The binder covered the edge of a β-sheet, together with the flanking helices and loops, on a cysteine-rich secretory protein family protein from Demequina. All structures and effects on binding described here came from computer prediction, with nothing measured at the bench.

Target sequence: MLRRLAGLVATAALLAGCSSTPPPPDELAQEMFDLANEERVAQGVEPVEWSDCLEEKAADRAEPFIDDPDLEHETLMSSCHEGAKAGENLARSNLSAAEVVEAWMNSAGHRANLLDADFTIGAVTCVLADPGPEGEDSGMRACSFLYEGESPE

Starting minibinder, 91 residues: REYRLSVRVENGYLIISSFERDDDDGNQFFSDSVEIPLRPGEKTKIVTRPIDIDDDDDDYVRVTVYIDRDDDGDATYRIEVRIYSGDDDDD

Co-folded model of the target and the binder:
Amino acid sequence: MLRRLAGLVATAALLAGCSSTPPPPDELAQEMFDLANEERVAQGVEPVEWSDCLEEKAADRAEPFIDDPDLEHETLMSSCHEGAKAGENLARSNLSAAEVVEAWMNSAGHRANLLDADFTIGAVTCVLADPGPEGEDSGMRACSFLYEGESPE
Amino acid sequence: REYRLSVRVENGYLIISSFERDDDDGNQFFSDSVEIPLRPGEKTKIVTRPIDIDDDDDDYVRVTVYIDRDDDGDATYRIEVRIYSGDDDDD
Repeated sequence: MLRRLAGLVATAALLAGCSSTPPPPDELAQEMFDLANEERVAQGVEPVEWSDCLEEKAADRAEPFIDDPDLEHETLMSSCHEGAKAGENLARSNLSAAEVVEAWMNSAGHRANLLDADFTIGAVTCVLADPGPEGEDSGMRACSFLYEGESPE
Repeated sequence: REYRLSVRVENGYLIISSFERDDDDGNQFFSDSVEIPLRPGEKTKIVTRPIDIDDDDDDYVRVTVYIDRDDDGDATYRIEVRIYSGDDDDD
């Protein structure tokens, strides 16, 4: 068994892309937004426009997850575009923006929201989650990506 | 890995939510939701996009909402959920 060190070394070489700490929440949110729009454009869908209204609502959506990883989705009750189709992709993780967007693209529900041509505005808000006893950054982020389409008629 | 799906009608919207948790690493999870307005005067039937049930399978769910409206504009809803096998589409 000790002679198998070469296999372990090869496994260790695969970690070259590992991220130790995600960026600050505001930077992470902007990166997720930009990467999602890049993916939309790559798939032939127009990018969503940033909405300050949705940014504020996304903060309200992310905050309950700071200490509670099991909280279920509440109804969005979205009203920035009254009566519009609305969507949310939520992630609680210590992953980079690119890793989160990739995870969303590998999940049918998340991918469907991210690529939905009916959505015209969006915003992302991230908050620190699971802070240490003195408020230390644990690396965990709770992020909400909100989308809305146009109001009917 | 834990996966949950919720489908309901509330305040004139069809609401579809899913939740996925990675049991191995604890605190990571992903969730999505879509709210689709059920407009007055729409047809009696709305069918959703496919909803994946499991990461490892091509099995999916399709949701159909049947809408019955009377002359007063009151609507009643019946939700039908069907599970489909995607084995033929497995790469």

At the start, the binder's third strand extended the target's sheet: Phe29, Ser31, Ser33 and Glu35 made backbone hydrogen bonds with target Arg92, Leu90, Glu88 and Ala86, respectively. Each design was built on and compared with the best one so far, called the reference.

The first design, Y13W+R21Y, changed two residues in the binder's second strand. Tyr13 had rested against target Gly83, and Arg21 had formed a salt bridge with target Asp70. The variant was predicted to bind far less strongly than the reference and was dropped. It could not be placed reliably on the target, so its contacts were unknown. The bulkier ring, the loss of the charge pair or both may have been responsible.

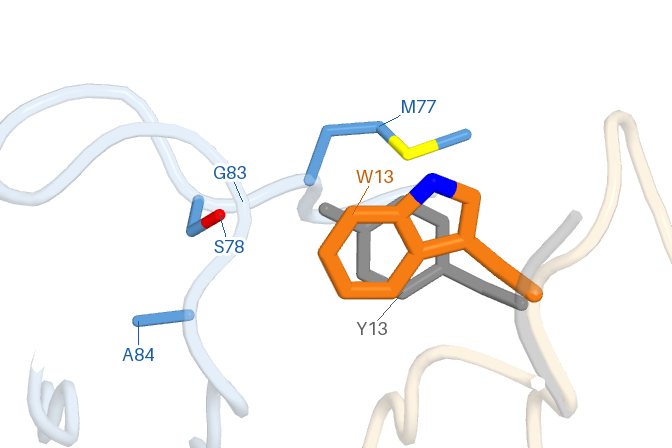
Y13W, with the old side chain in gray, the new one in orange, and target Met77, Ser78, Gly83 and Ala84 in blue. Throughout, dashed lines are the polar contacts of just the one model drawn; the text goes by what most predictions agree on, which may be fewer bonds.

S18Q+D32S replaced second-strand Ser18, which had no lasting target contact, and third-strand Asp32, which lay against target Gly109 and His110 and hydrogen-bonded to the histidine. Against the target, this design performed far better in the prediction and became the reference. Gln18 grazed target Gly109, while Ser32 kept the packing and made a backbone hydrogen bond with target His110. A small neutral side chain may have been easier to bury against this helix than a carboxylate, though neither swap was made alone.

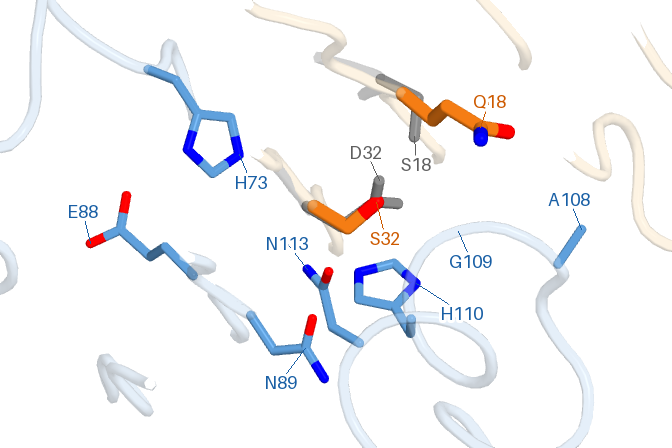
S18Q+D32S beside target Glu88, Asn89, Gly109, His110 and Asn113.

S33T added a methyl group to third-strand Ser33, whose backbone bonded to target Glu88 and Asn113. With this swap, predicted binding got better, and it was carried forward. Thr33 kept both bonds; elsewhere, binder Asn27 gained a backbone bond to target Arg92 and binder Phe29 met target Leu90, while a few other contacts lapsed. Threonine's branched side chain favors β-strands, so it may have steadied the pairing.

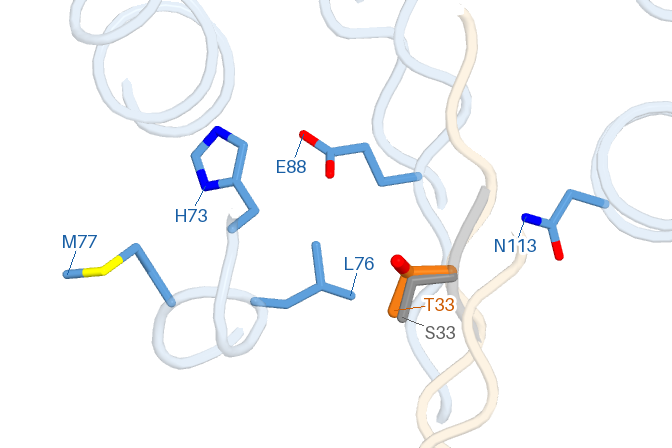
S33T among target His73, Leu76, Met77, Glu88 and Asn113.

F30M exchanged a third-strand ring that sat on target Ala91 and Ala103 for a flexible chain. The variant seemed, as modelled, to bind about as strongly as the reference and was not kept. Met30 reached target Trp104 and His110 as well as both alanines. Either hydrophobic side chain apparently served this patch.

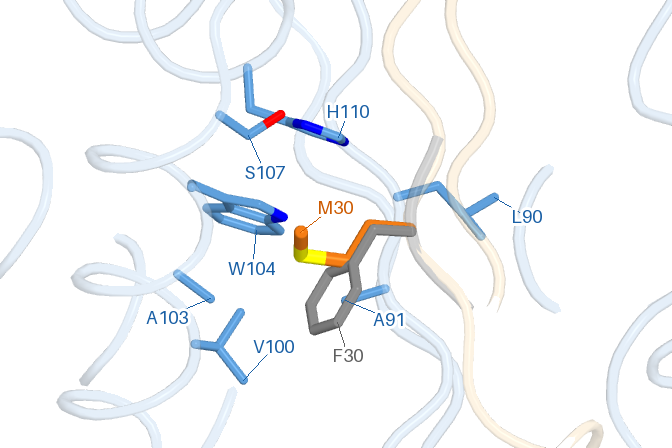
F30M facing target Ala91, Ala103, Trp104 and His110.

R49H altered the fourth strand, where Arg49 had only brushed target Asp118 and Pro152. This design was predicted to perform better than the reference and took its place. His49 lay lightly against target Gly109 and Ala112, and its neighbor Pro50 now pressed on target Ala108 and Ala112. Binder Tyr13 also reached target Ser78, although some hydrogen bonds were lost elsewhere. The shorter side chain may have let the fourth strand settle against the target helix.

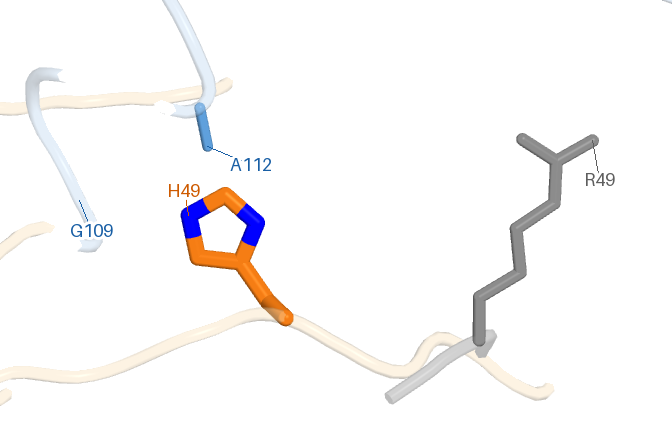
R49H near target Gly109 and Ala112, with the old binder laid onto the new pose.

R21K+Q28R changed Arg21, by then only skimming target Pro69, and loop residue Gln28, which leaned on target Ser93. Computed binding stayed about where it was, and neither swap was retained. Lys21 grazed target Asp70, while Arg28 lay on target Ser93 and Leu95 and hydrogen-bonded to Asn94. The new bond may simply have replaced one with water.

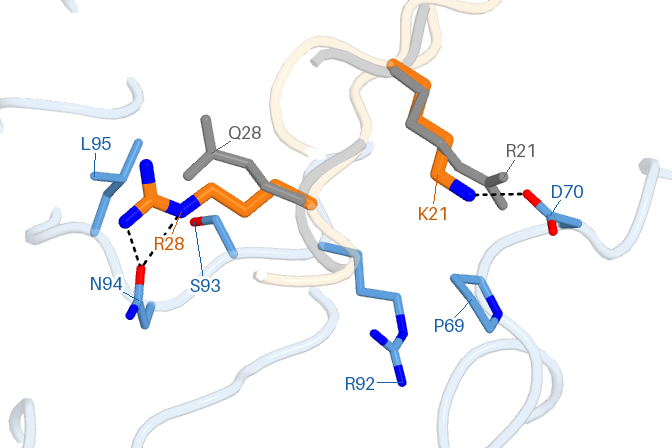
R21K+Q28R with target Pro69, Asp70, Ser93, Asn94 and Leu95.

R8S shortened first-strand Arg8, which had faint contact with target Glu72, Glu74 and Thr75. The variant was expected to bind about as strongly as the reference, which stood. Ser8 had no stable partner on the target, suggesting that the arginine had contributed little despite the nearby acidic groups.

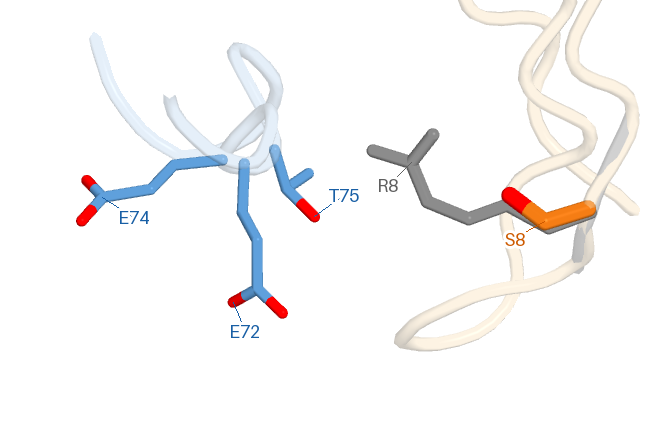
R8S opposite target Glu72, Glu74 and Thr75.

Q18N took one methylene from Gln18, which just reached target Gly109. Against the target, the modelled design performed worse than the reference, so Gln18 stayed. Asn18 made no lasting contact. Binder Asn27 lost its bond to target Arg92 and binder Phe29 left target Phe65, although new contacts formed elsewhere. Glutamine's reach may have helped seat the binder, but so light a touch hardly explained the result.

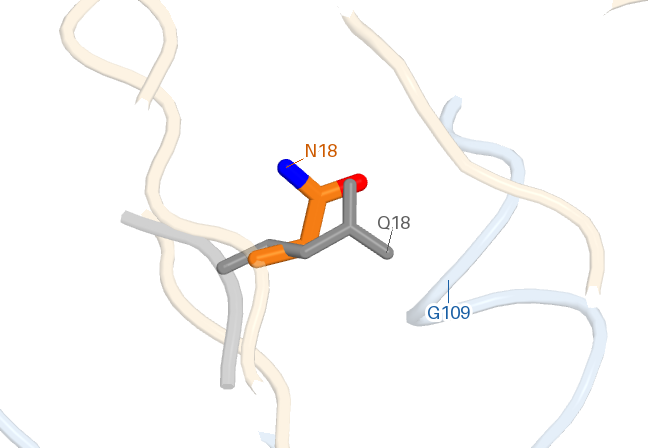
Q18N near target Gly109.

F19M replaced second-strand Phe19, which rested on target Pro69. Here predicted binding held roughly level, and the swap was set aside. Met19 found no steady contact, and binder Phe29 also came off that proline, so packing there was probably dispensable.

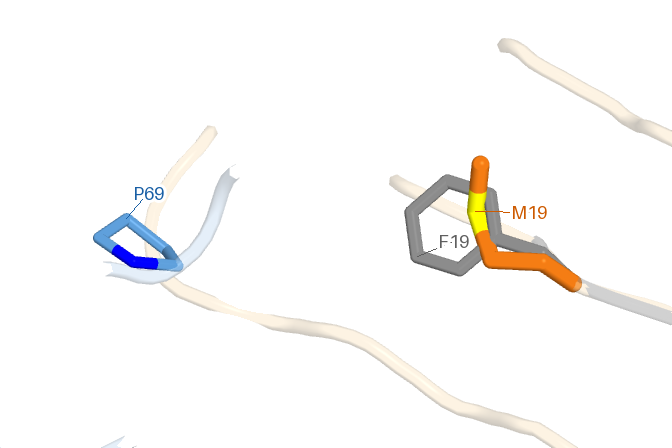
F19M near target Pro69.

S31I enlarged third-strand Ser31, which touched target Leu90 and bonded through its backbone to that leucine and target His110. In the prediction, the variant seemed to bind about as strongly as the reference and was not adopted. Ile31 kept both bonds and lay against target Pro69 and Leu71. Binder Arg4 gained a salt bridge to target Asp68, while binder Asp52 lost its hold on target Ser107, so gains and losses may have cancelled.

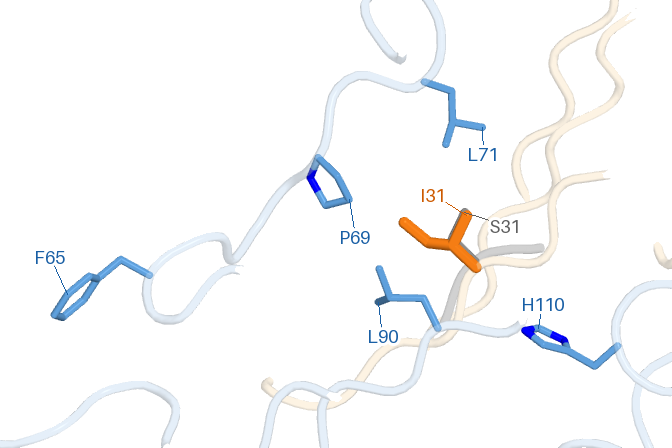
S31I among target Phe65, Pro69, Leu71, Leu90 and His110.

V34A trimmed third-strand Val34, which skimmed target Lys85, Ala86, Gly87 and Asn113. Its computed performance was on par with the reference, and valine remained. Ala34 still grazed target Ala86 and Asn113, so the extra methyl groups had likely done little at the interface.

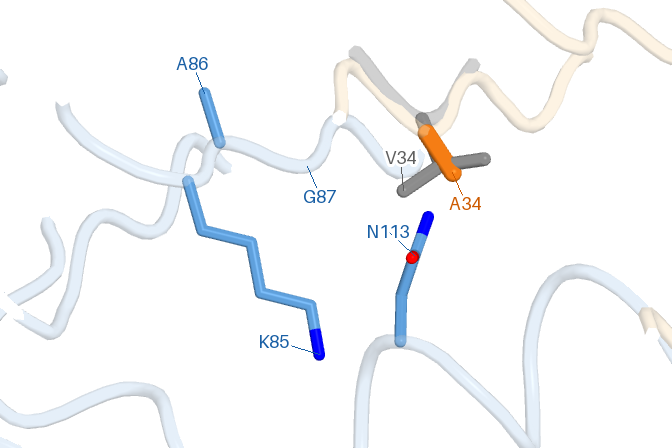
V34A beside target Lys85, Ala86, Gly87 and Asn113.

Q18E+F30V put an acid in place of Gln18, next to target Gly109, and shrank Phe30, which covered target Ala91 and Ala103. For this pair, predicted binding got worse, and both swaps were discarded. Glu18 hydrogen-bonded to the backbone of target Gly109, and Val30 met target Ala91, Trp104 and His110 but not Ala103. Partly burying a charge or underfilling the hydrophobic patch could have outweighed the new bond; the two effects could not be separated.

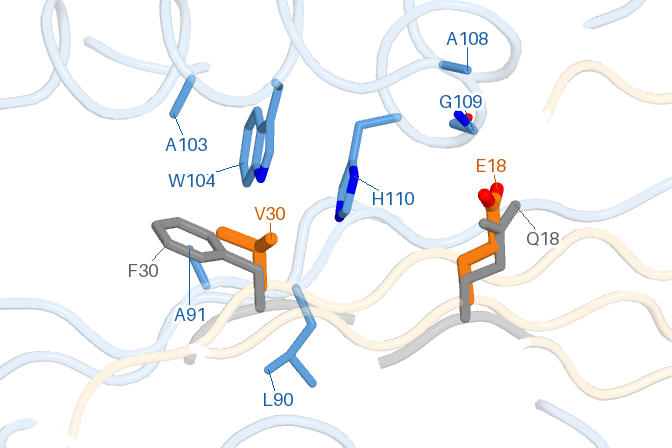
Q18E+F30V with target Ala91, Ala103, Trp104, Gly109 and His110.

I51L moved the branch point of loop residue Ile51, which brushed target Ala108. The variant was modelled as binding about as strongly as the reference and was left behind. Leu51 touched the same alanine just as lightly, probably too lightly for shape to matter.

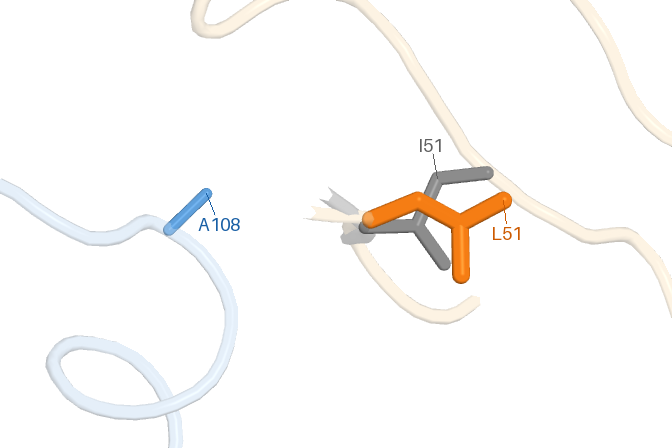
I51L next to target Ala108.

I15L made the same exchange at second-strand Ile15, which lay on target Thr75. This design was predicted to perform on par with the reference, so isoleucine stayed. Leu15 shifted to target Leu76, apparently trading one loop contact for a comparable one.

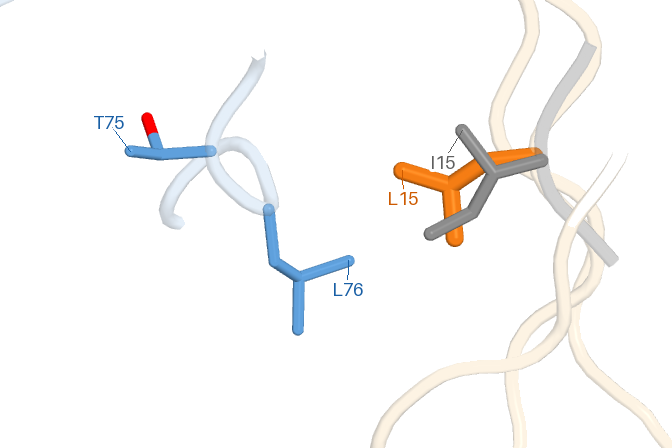
I15L beside target Thr75 and Leu76.

S31V returned to Ser31, with its packing against target Leu90 and backbone bonds to target Leu90 and His110. Modelled binding was about the same, and serine was retained. Val31 preserved those contacts, while binder Asp52 again parted from target Ser107. As with isoleucine, the backbone seemed to matter more than the side chain.

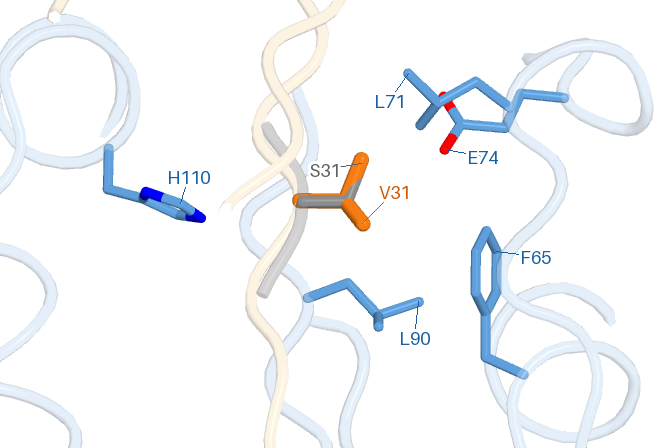
S31V among target Phe65, Leu71, Glu74, Leu90 and His110.

F19N put a small amide in place of Phe19, the ring on target Pro69. The variant was computed to bind about as strongly as the reference and was not taken up. Asn19 only grazed target Glu72. Together with the methionine result, this suggested that the position needed neither a ring nor a hydrophobic group.

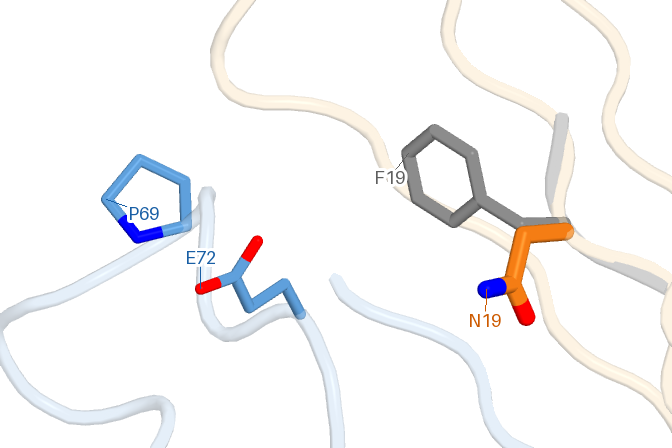
F19N near target Pro69 and Glu72.

The best design overall was S18Q+D32S+S33T+R49H. It had a confidently modelled interface and was predicted to bind far better than the start.

Final sequence: REYRLSVRVENGYLIISQFERDDDDGNQFFSSTVEIPLRPGEKTKIVTHPIDIDDDDDDYVRVTVYIDRDDDGDATYRIEVRIYSGDDDDD

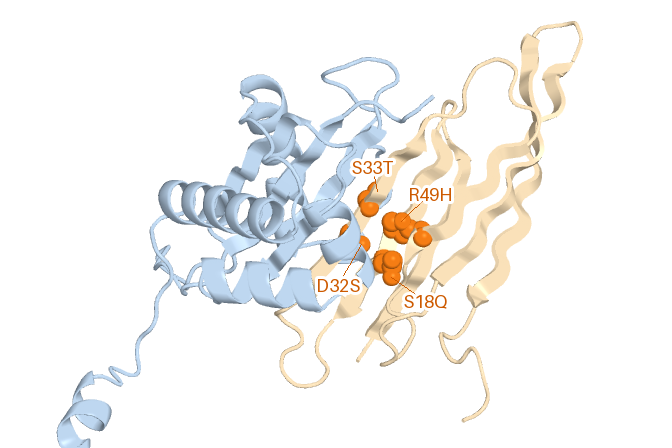
The whole final complex, with the target in pale blue, the binder in pale orange and the side chains that differ from the start as orange spheres.

The predictions favored a binder that continued the target's sheet through the backbones of Phe29, Ser31, Thr33 and Glu35, with threonine preferred over serine at 33. Binder Phe29 covered target Phe65, and a large hydrophobic residue at 30, phenylalanine or methionine, covered target Ala91 and Ala103. Against the target helix from Ala108 to Asn113, they favored small, neutral Ser32 together with Gln18, and histidine over arginine at 49, with binder Pro50 and Asp52 adding contact alongside. Binder positions 8, 15, 19, 31, 34 and 51 tolerated the swaps tried without gaining from them, and added contacts alone were a poor guide. The changes predicted to be worth avoiding were shortening Gln18 to asparagine, combining an acid at 18 with valine at 30, and pairing tryptophan at 13 with tyrosine at 21.